The target is a bacterial KTSC domain-containing protein: MKMLIAFGLLFSTPLYADEVDSSIYNCTHKDTSLVRQVMITHQYPGCHVTYIKADETGNKTSKVLWRAQKSTNYCDNKGFDFVEETLQKKYGWVCVDDKNK

The starting binder is a nanobody of 123 residues: QVQLVESGGGLVQAGGSLRLSCTASGRTFSRYAMAWFRQAPGKERDRVSAISYSGSSTWYHDSVKGRFTISRDNAKNTVYLQMNSLKPEDTAVYYCAARDSDSDPFGPAKYYWGQGTQVTVSS

The two are predicted to dock like this:
Amino acid sequence: MKMLIAFGLLFSTPLYADEVDSSIYNCTHKDTSLVRQVMITHQYPGCHVTYIKADETGNKTSKVLWRAQKSTNYCDNKGFDFVEETLQKKYGWVCVDDKNK
Amino acid sequence: QVQLVESGGGLVQAGGSLRLSCTASGRTFSRYAMAWFRQAPGKERDRVSAISYSGSSTWYHDSVKGRFTISRDNAKNTVYLQMNSLKPEDTAVYYCAARDSDSDPFGPAKYYWGQGTQVTVSS
Repeated sequence: MKMLIAFGLLFSTPLYADEVDSSIYNCTHKDTSLVRQVMITHQYPGCHVTYIKADETGNKTSKVLWRAQKSTNYCDNKGFDFVEETLQKKYGWVCVDDKNK
Repeated sequence: QVQLVESGGGLVQAGGSLRLSCTASGRTFSRYAMAWFRQAPGKERDRVSAISYSGSSTWYHDSVKGRFTISRDNAKNTVYLQMNSLKPEDTAVYYCAARDSDSDPFGPAKYYWGQGTQVTVSS
């Protein structure tokens, strides 16, 4: 005699174990109409910092400057230091964190 | 370090055409992205068009799209702006500008400027 078991299936929304979260600095300069961006991307458990340049024709090129496999705080520190010390202090860029609008 | 000389400006009737030239001397022209800017009296200098160092990519301000064409001849160290269907609002001093994309990758990449050439479009 087969026992019928009512099996309630719980459908949950998909969980993203590696959810990607990015923050962006938008940088302008008094001596050029060109812009630069620094993107700090968290892809748990790791991260990367991307430097983005727009050329005169609107084409963007990018380069990953730093990455870590098991830390998001590493990229936060590297990205912040690069914006503050290199782009702003050394080269005179004015950078605004876009996630705060 | 690079010197830019514009030519080809002048007075033209609305609907007419002009071709501006900008010849570079000094450093190797093919290292520079080139742009045309214009400035009307009492206004800021605005970018009109740009061309990549190889000529493979171009950009146009919306106000000139379909009417202006930028081109370059790297063998002659010259960038051109063909201006068709000219309107009175195109009246300005036109400046050639160069940017060395290979200098400091993190710096502002300053423009080198020509002296400008006057374009006047009469009604």

Numbering runs sequentially along each chain and follows no antibody scheme. One part of the site is a target loop carrying Glu56 and Thr57. The binder surrounds Glu56 with Ala33, Arg47, Ala50, Arg99 and Tyr111, and rests Ser57 and Trp59 against Thr57. The other part is a largely aromatic patch of the target, formed by His29, Tyr51, Phe82, Thr86, Tyr91 and Trp93, which receives the middle of the binder's CDR3. Close by are the target's Arg36 and its loop from Asp31 to Leu34.

Structures and outcomes alike are computed and have no experimental confirmation.

## Step 1: Y111T

With Y111T in place, the binder is predicted to bind the target worse. Tyr111, in CDR3, lies against target Glu56, and with threonine there the binder has no reliable modelled placement. The short side chain may be unable to cover the glutamate as the ring does. The starting design stays.

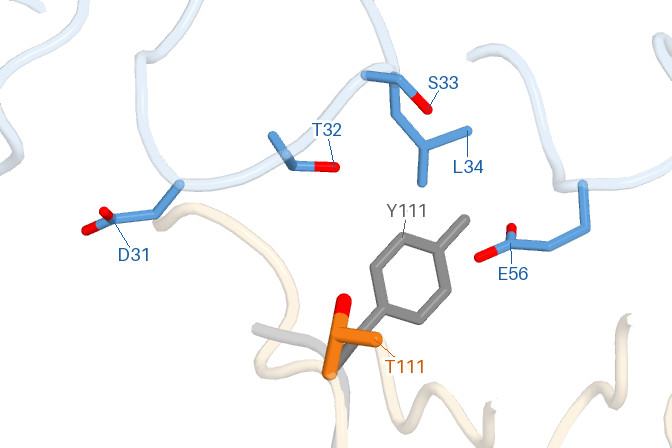
Y111T near target Thr32, Leu34 and Glu56, with the old side chain in gray, the new one in orange and target residues in blue. Each close-up shows one of several predicted models, with close polar atoms joined by dashes; only those that persist from model to model count as bonds in the text.

## Step 2: P108N

If P108N were made, binding would be expected to suffer badly. Pro108 in CDR3 sits against the rings of target His29 and Tyr91, whereas the variant cannot be positioned with any certainty. Proline offers a nonpolar surface and restrains the backbone, and a flexible, polar asparagine presumably supplies neither. Pro108 is kept.

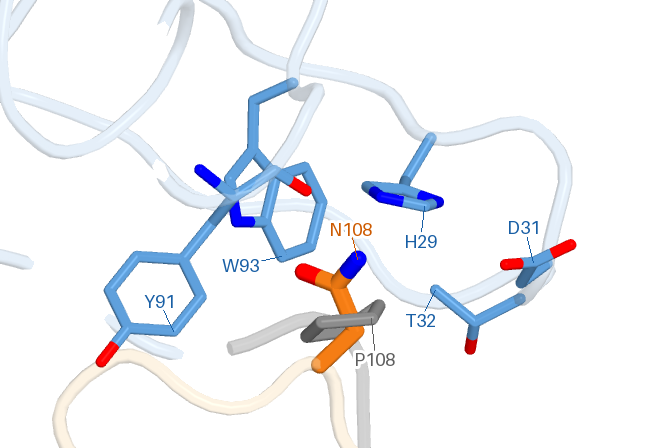
P108N laid onto the earlier design's pose, with target His29, Tyr91 and Trp93.

## Step 3: A33P

A33P is predicted to impair binding. Ala33, in CDR1, touches target Glu56, but the proline variant gives no trustworthy complex to compare. Proline removes the backbone NH and narrows the available conformations, which may distort this end of CDR1. The change is dropped.

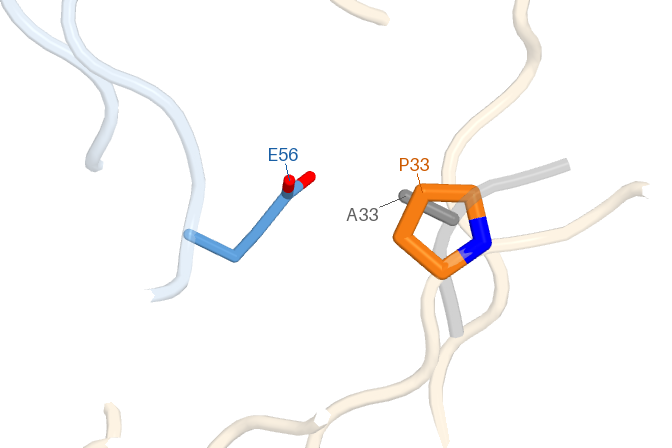
A33P beside target Glu56.

## Step 4: K110S

Predicted affinity for the K110S variant goes down. Lys110 in CDR3 only grazes target Asp31, yet with serine the binder's placement becomes uncertain. So slight a contact hardly explains the result, though a longer-range attraction between the opposite charges could contribute. The starting design is still the best design so far.

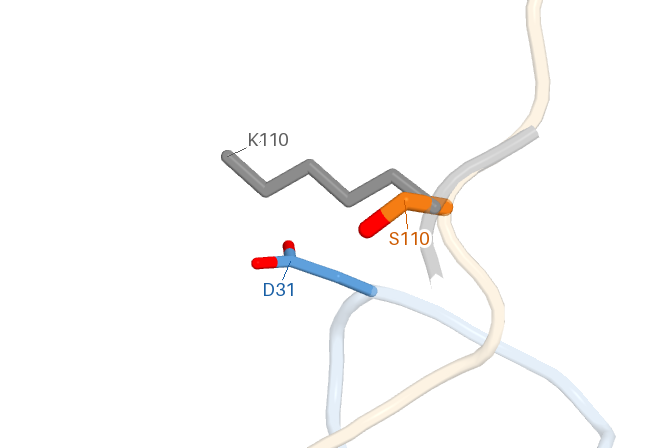
K110S laid onto the earlier design's pose, with target Asp31.

## Step 5: P105A

With P105A in place, the binder is expected to bind better. Either residue at this CDR3 position makes a backbone hydrogen bond to target Tyr51, so the differences lie elsewhere. Binder Pro108 now reaches target Thr32, and binder Tyr111 gains a hydrogen bond to target Glu56. Meanwhile binder Arg47 loses its hydrogen bond to the backbone of that glutamate, and binder Asp104 lets go of target Tyr91.

Removing the proline ring may allow the loop to settle more comfortably. P105A is carried forward.

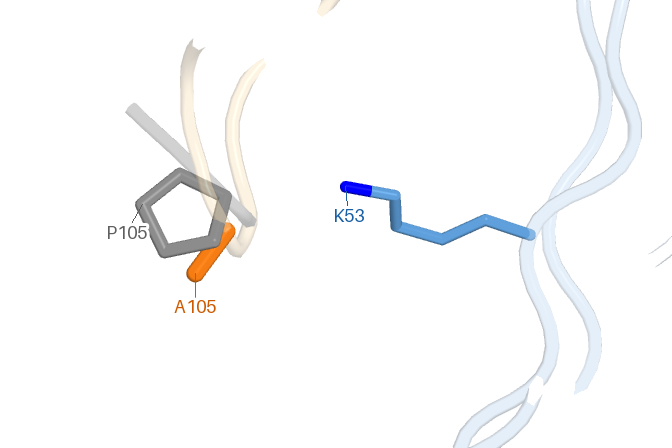
P105A beside target Lys53.

## Step 6: A33I

Making A33I improves the modelled binding. In the best design so far, binder Ala33 only brushes target Glu56, while isoleucine rests against both Asp55 and Glu56. The larger side chain seems to fill spare room beside this loop, where even acidic residues offer carbon atoms for packing.

Binder Ala105 also gains a backbone hydrogen bond to target Arg36, while binder Arg99 loses its packing against target Leu34 and Glu56. A33I is kept alongside P105A.

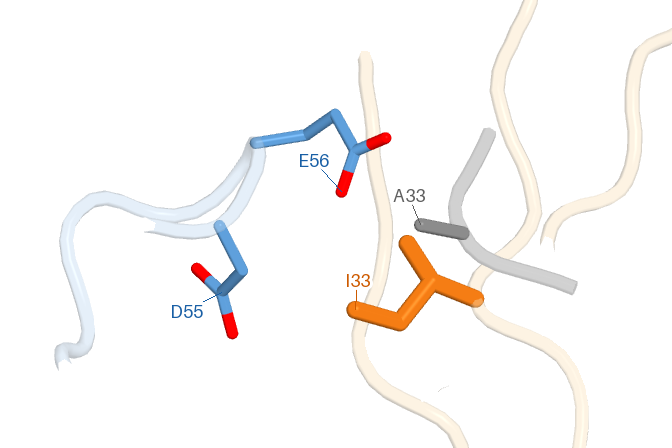
A33I with target Asp55 and Glu56.

## Step 7: A109G

A109G makes little difference to computed binding. Ala109 in CDR3 has only glancing contact with target Thr32, Leu34 and Arg36, and glycine has none that persists. Binder Arg99 regains its packing against target Leu34 and Glu56, and binder Asp104 its hydrogen bond to target Tyr91, but the bond from binder Ala105 to target Arg36 goes.

Either the methyl group contributes little or these shifts offset its loss. The change is not adopted.

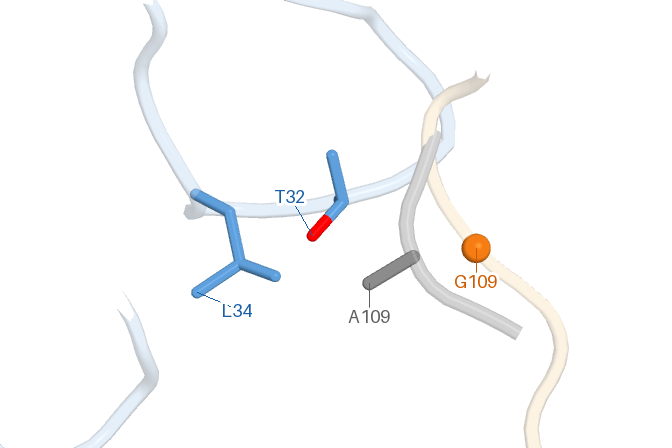
A109G with target Thr32 and Leu34.

## Step 8: P108D

Predicted affinity for the P108D variant falls sharply. Binder Pro108 at this point lies against target His29, Asp31 and Thr32, and with aspartate no convincing arrangement emerges. As with asparagine, losing the ring's shape and rigidity is a likely cause, and repulsion from target Asp31 may add to it. Proline stays.

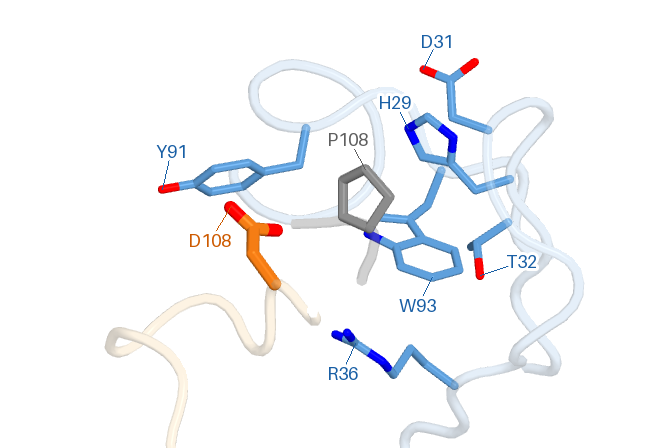
P108D laid onto the earlier design's pose, with target His29, Asp31, Thr32 and Tyr91.

## Step 9: A109P

With A109P in place, the binder is predicted to bind better. Where alanine only skimmed the surface, proline sits against target Thr32 and Leu34, although the binder's neighbouring Pro108 gives up its own contact with Thr32.

The ring's carbons suit the leucine side chain and the threonine methyl, and consecutive prolines may also stiffen CDR3 in a useful shape. Alanine and glycine would offer little of either benefit. The best design so far now carries A33I, P105A and A109P.

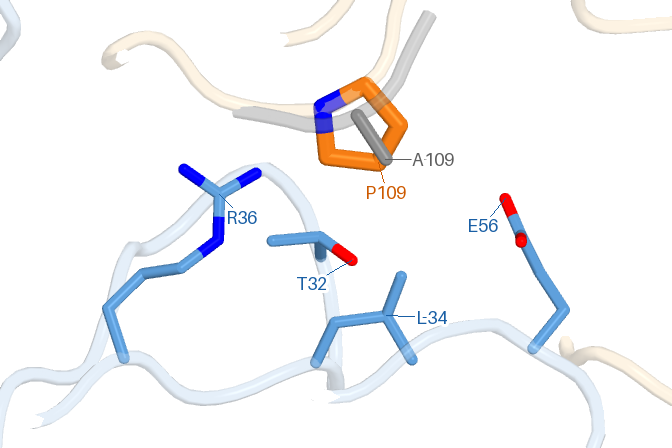
A109P with target Thr32, Leu34, Arg36 and Glu56.

## Step 10: A105D

If A105D were made, binding would be expected to stay about the same. The binder's new aspartate keeps the backbone hydrogen bond to target Tyr51, loses the one to Arg36 and forms a salt bridge with target Lys53.

The gain and loss may cancel. Since alanine and aspartate fare alike and proline fares worse, backbone freedom seems to matter more here than the side chain. Ala105 is retained.

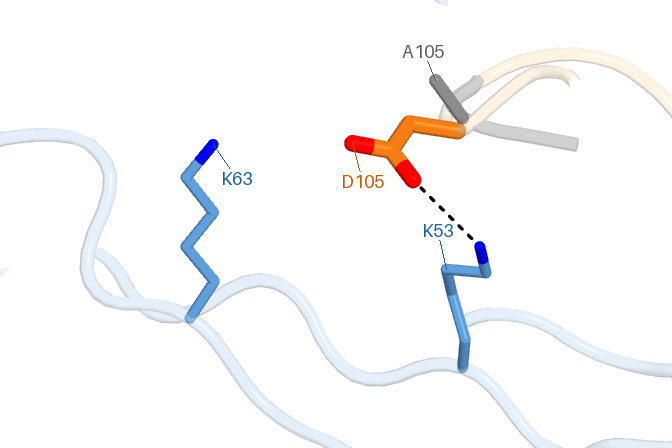
A105D with target Lys53 and Lys63.

## Step 11: T58L

T58L leaves modelled binding essentially unchanged. At this CDR2 position, threonine and leucine both make only marginal contact with target Thr57, which suggests that the side chain has little part in the interface. The backbone bond from binder Ala105 to target Arg36 disappears without evident cost. The change is not carried forward.

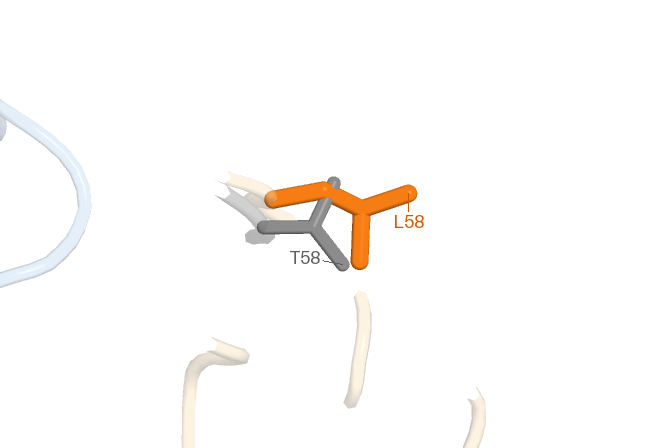
T58L, with no target residue close enough to be drawn.

## Step 12: I33R

Predicted affinity for the I33R variant drops steeply. Binder Ile33 lies against target Asp55 and Glu56. Arginine still touches Asp55 and makes a salt bridge with it, but no longer packs against Glu56, and binder Ala105 loses its bond to target Arg36.

A positive charge looks natural beside an acidic loop, but this spot appears to favor compact nonpolar bulk. Arginine is costly to strip of water, and binder Arg47 and Arg99 already sit at the same loop. Isoleucine stays.

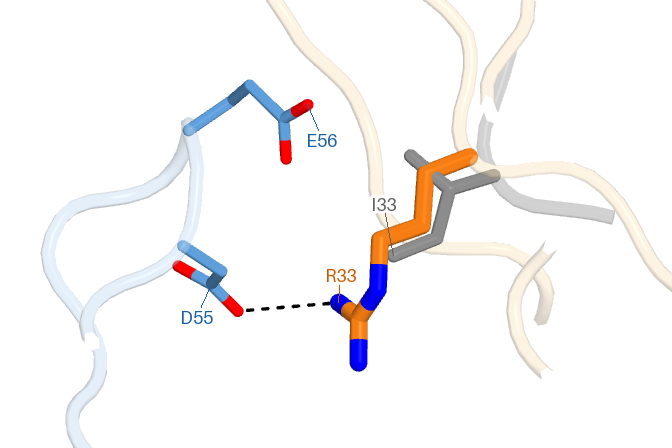
I33R with target Asp55 and Glu56.

## Step 13: F106D

With F106D in place, the binder is expected to bind worse. Phe106 in CDR3 nestles among target Tyr51, Phe82, Thr86 and Tyr91, with a backbone hydrogen bond to Trp93. Aspartate keeps most of these contacts and adds a backbone bond to target Arg36, but loses the packing against Tyr51. Next door, binder Ala105 trades its backbone bonds to target Arg36 and Tyr51 for one to Lys53.

A small carboxylate is probably a poor substitute for a phenyl ring in such aromatic surroundings. Phe106 is kept.

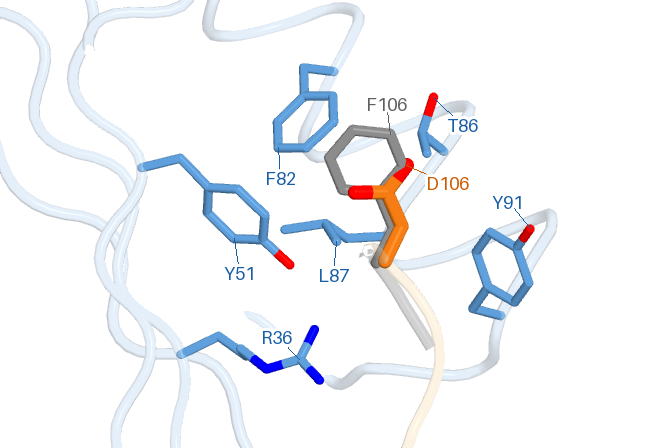
F106D with target Arg36, Tyr51, Phe82, Thr86 and Tyr91.

## Step 14: Y111Q

Making Y111Q severely compromises predicted binding. Binder Tyr111 both covers target Glu56 and hydrogen bonds to it, while glutamine scarcely reaches it. Binder Arg99 gains packing against target Leu34 and Glu56. However, binder Arg47 loses its bond to the Glu56 backbone, which the best design so far has regained, and binder Ala105 and Gly107 lose theirs to target Arg36.

Together with the threonine result, this suggests that a polar group is not enough without the ring's reach and flat surface. Tyrosine stays.

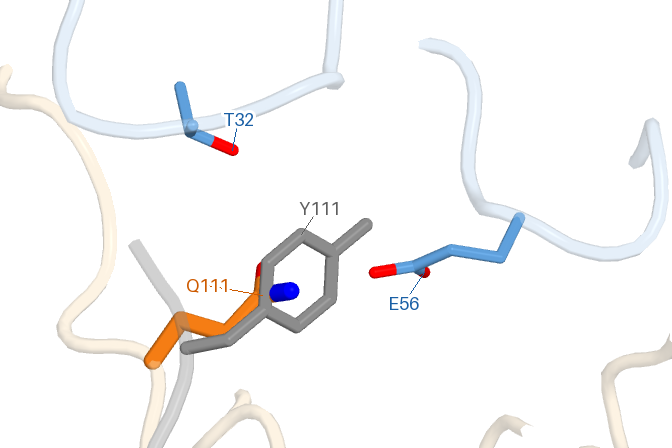
Y111Q with target Thr32 and Glu56, the old binder laid onto the new pose.

## Step 15: P109D

P109D is predicted to impair binding greatly. The binder exchanges proline's packing against target Thr32 and Leu34 for a salt bridge with target Arg36. The losses spread further: binder Arg47 loses its bond to the backbone of target Glu56, binder Trp59 leaves target Thr57, and binder Ala105 loses its bond to target Tyr51.

The charge pair apparently cannot repay the lost nonpolar contact, and may pull the binder out of position. Pro109 is retained.

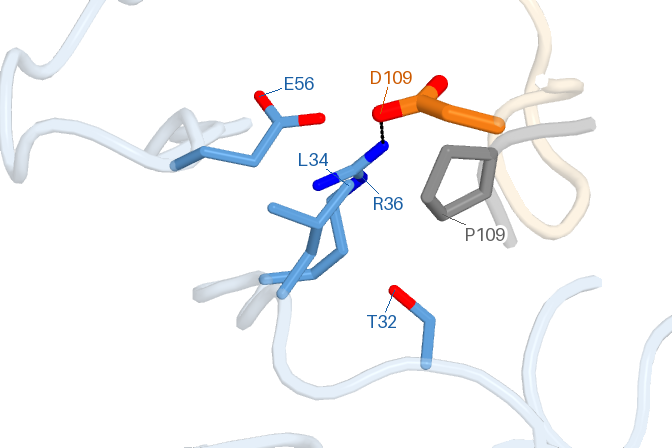
P109D with target Thr32, Leu34, Arg36 and Glu56.

## Step 16: P108K

Predicted affinity for the P108K variant goes far down. Like binder Pro108, lysine touches target His29, and it adds packing and a salt bridge with target Asp31. Binder Arg99 gains contact with target Glu56, while binder Ala105 loses its bond to target Arg36.

These contacts do not explain so large a loss. Since neutral, acidic and basic replacements all fare badly, proline's effect on the loop's shape is the likeliest reason. The change is dropped.

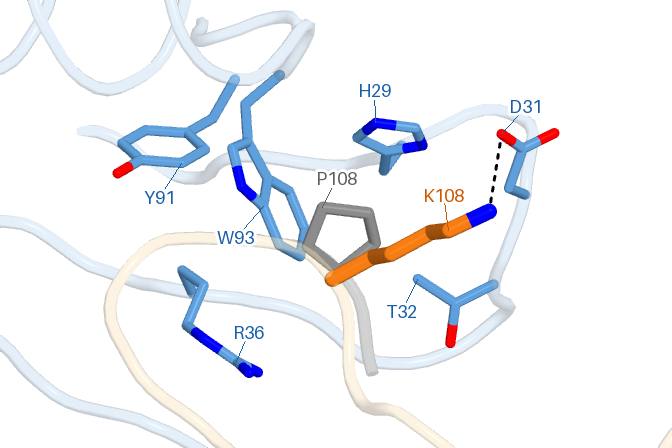
P108K with target His29, Asp31, Thr32 and Tyr91.

## The resulting design

The best design overall carries A33I, P105A and A109P. It is predicted to bind far better than the starting nanobody, although confidence in its modelled interface is only moderate.

Its sequence is: QVQLVESGGGLVQAGGSLRLSCTASGRTFSRYIMAWFRQAPGKERDRVSAISYSGSSTWYHDSVKGRFTISRDNAKNTVYLQMNSLKPEDTAVYYCAARDSDSDAFGPPKYYWGQGTQVTVSS

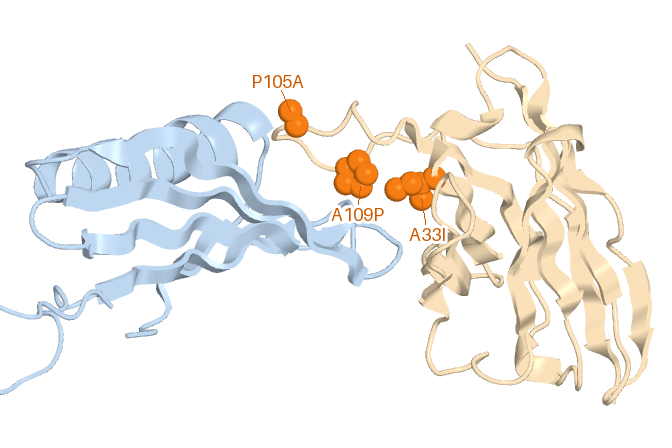
The whole final complex, with the target in pale blue, the binder in pale orange and the side chains changed by A33I, P105A and A109P as orange spheres.

## What this target wants

The predictions favor a binder that encloses target Glu56. That calls for tyrosine at binder position 111 to cover it and hydrogen bond to it, and a compact hydrophobic side chain such as isoleucine at 33. Binder Arg99 supplies a salt bridge to the glutamate and Arg47 a hydrogen bond to its backbone, while binder Ser57 and Trp59 rest on target Thr57, though these residues are untested by any change.

Along CDR3, the predictions favor phenylalanine at 106 for the target's aromatic patch, proline at 108 against target His29, and proline at 109 against target Thr32 and Leu34. Binder position 105 seems to work through its backbone, doing better with alanine than with proline and accepting aspartate. Lysine at 110 is preferred to serine despite its slight contact, and position 58 tolerates leucine.

They argue against proline at binder position 33, smaller polar residues at 111, and charges in place of the nonpolar side chains at 33, 106, 108 and 109. None of the substitutions that form a new salt bridge improves predicted binding, so close packing and the shape of CDR3 appear to matter more here than extra charge pairs.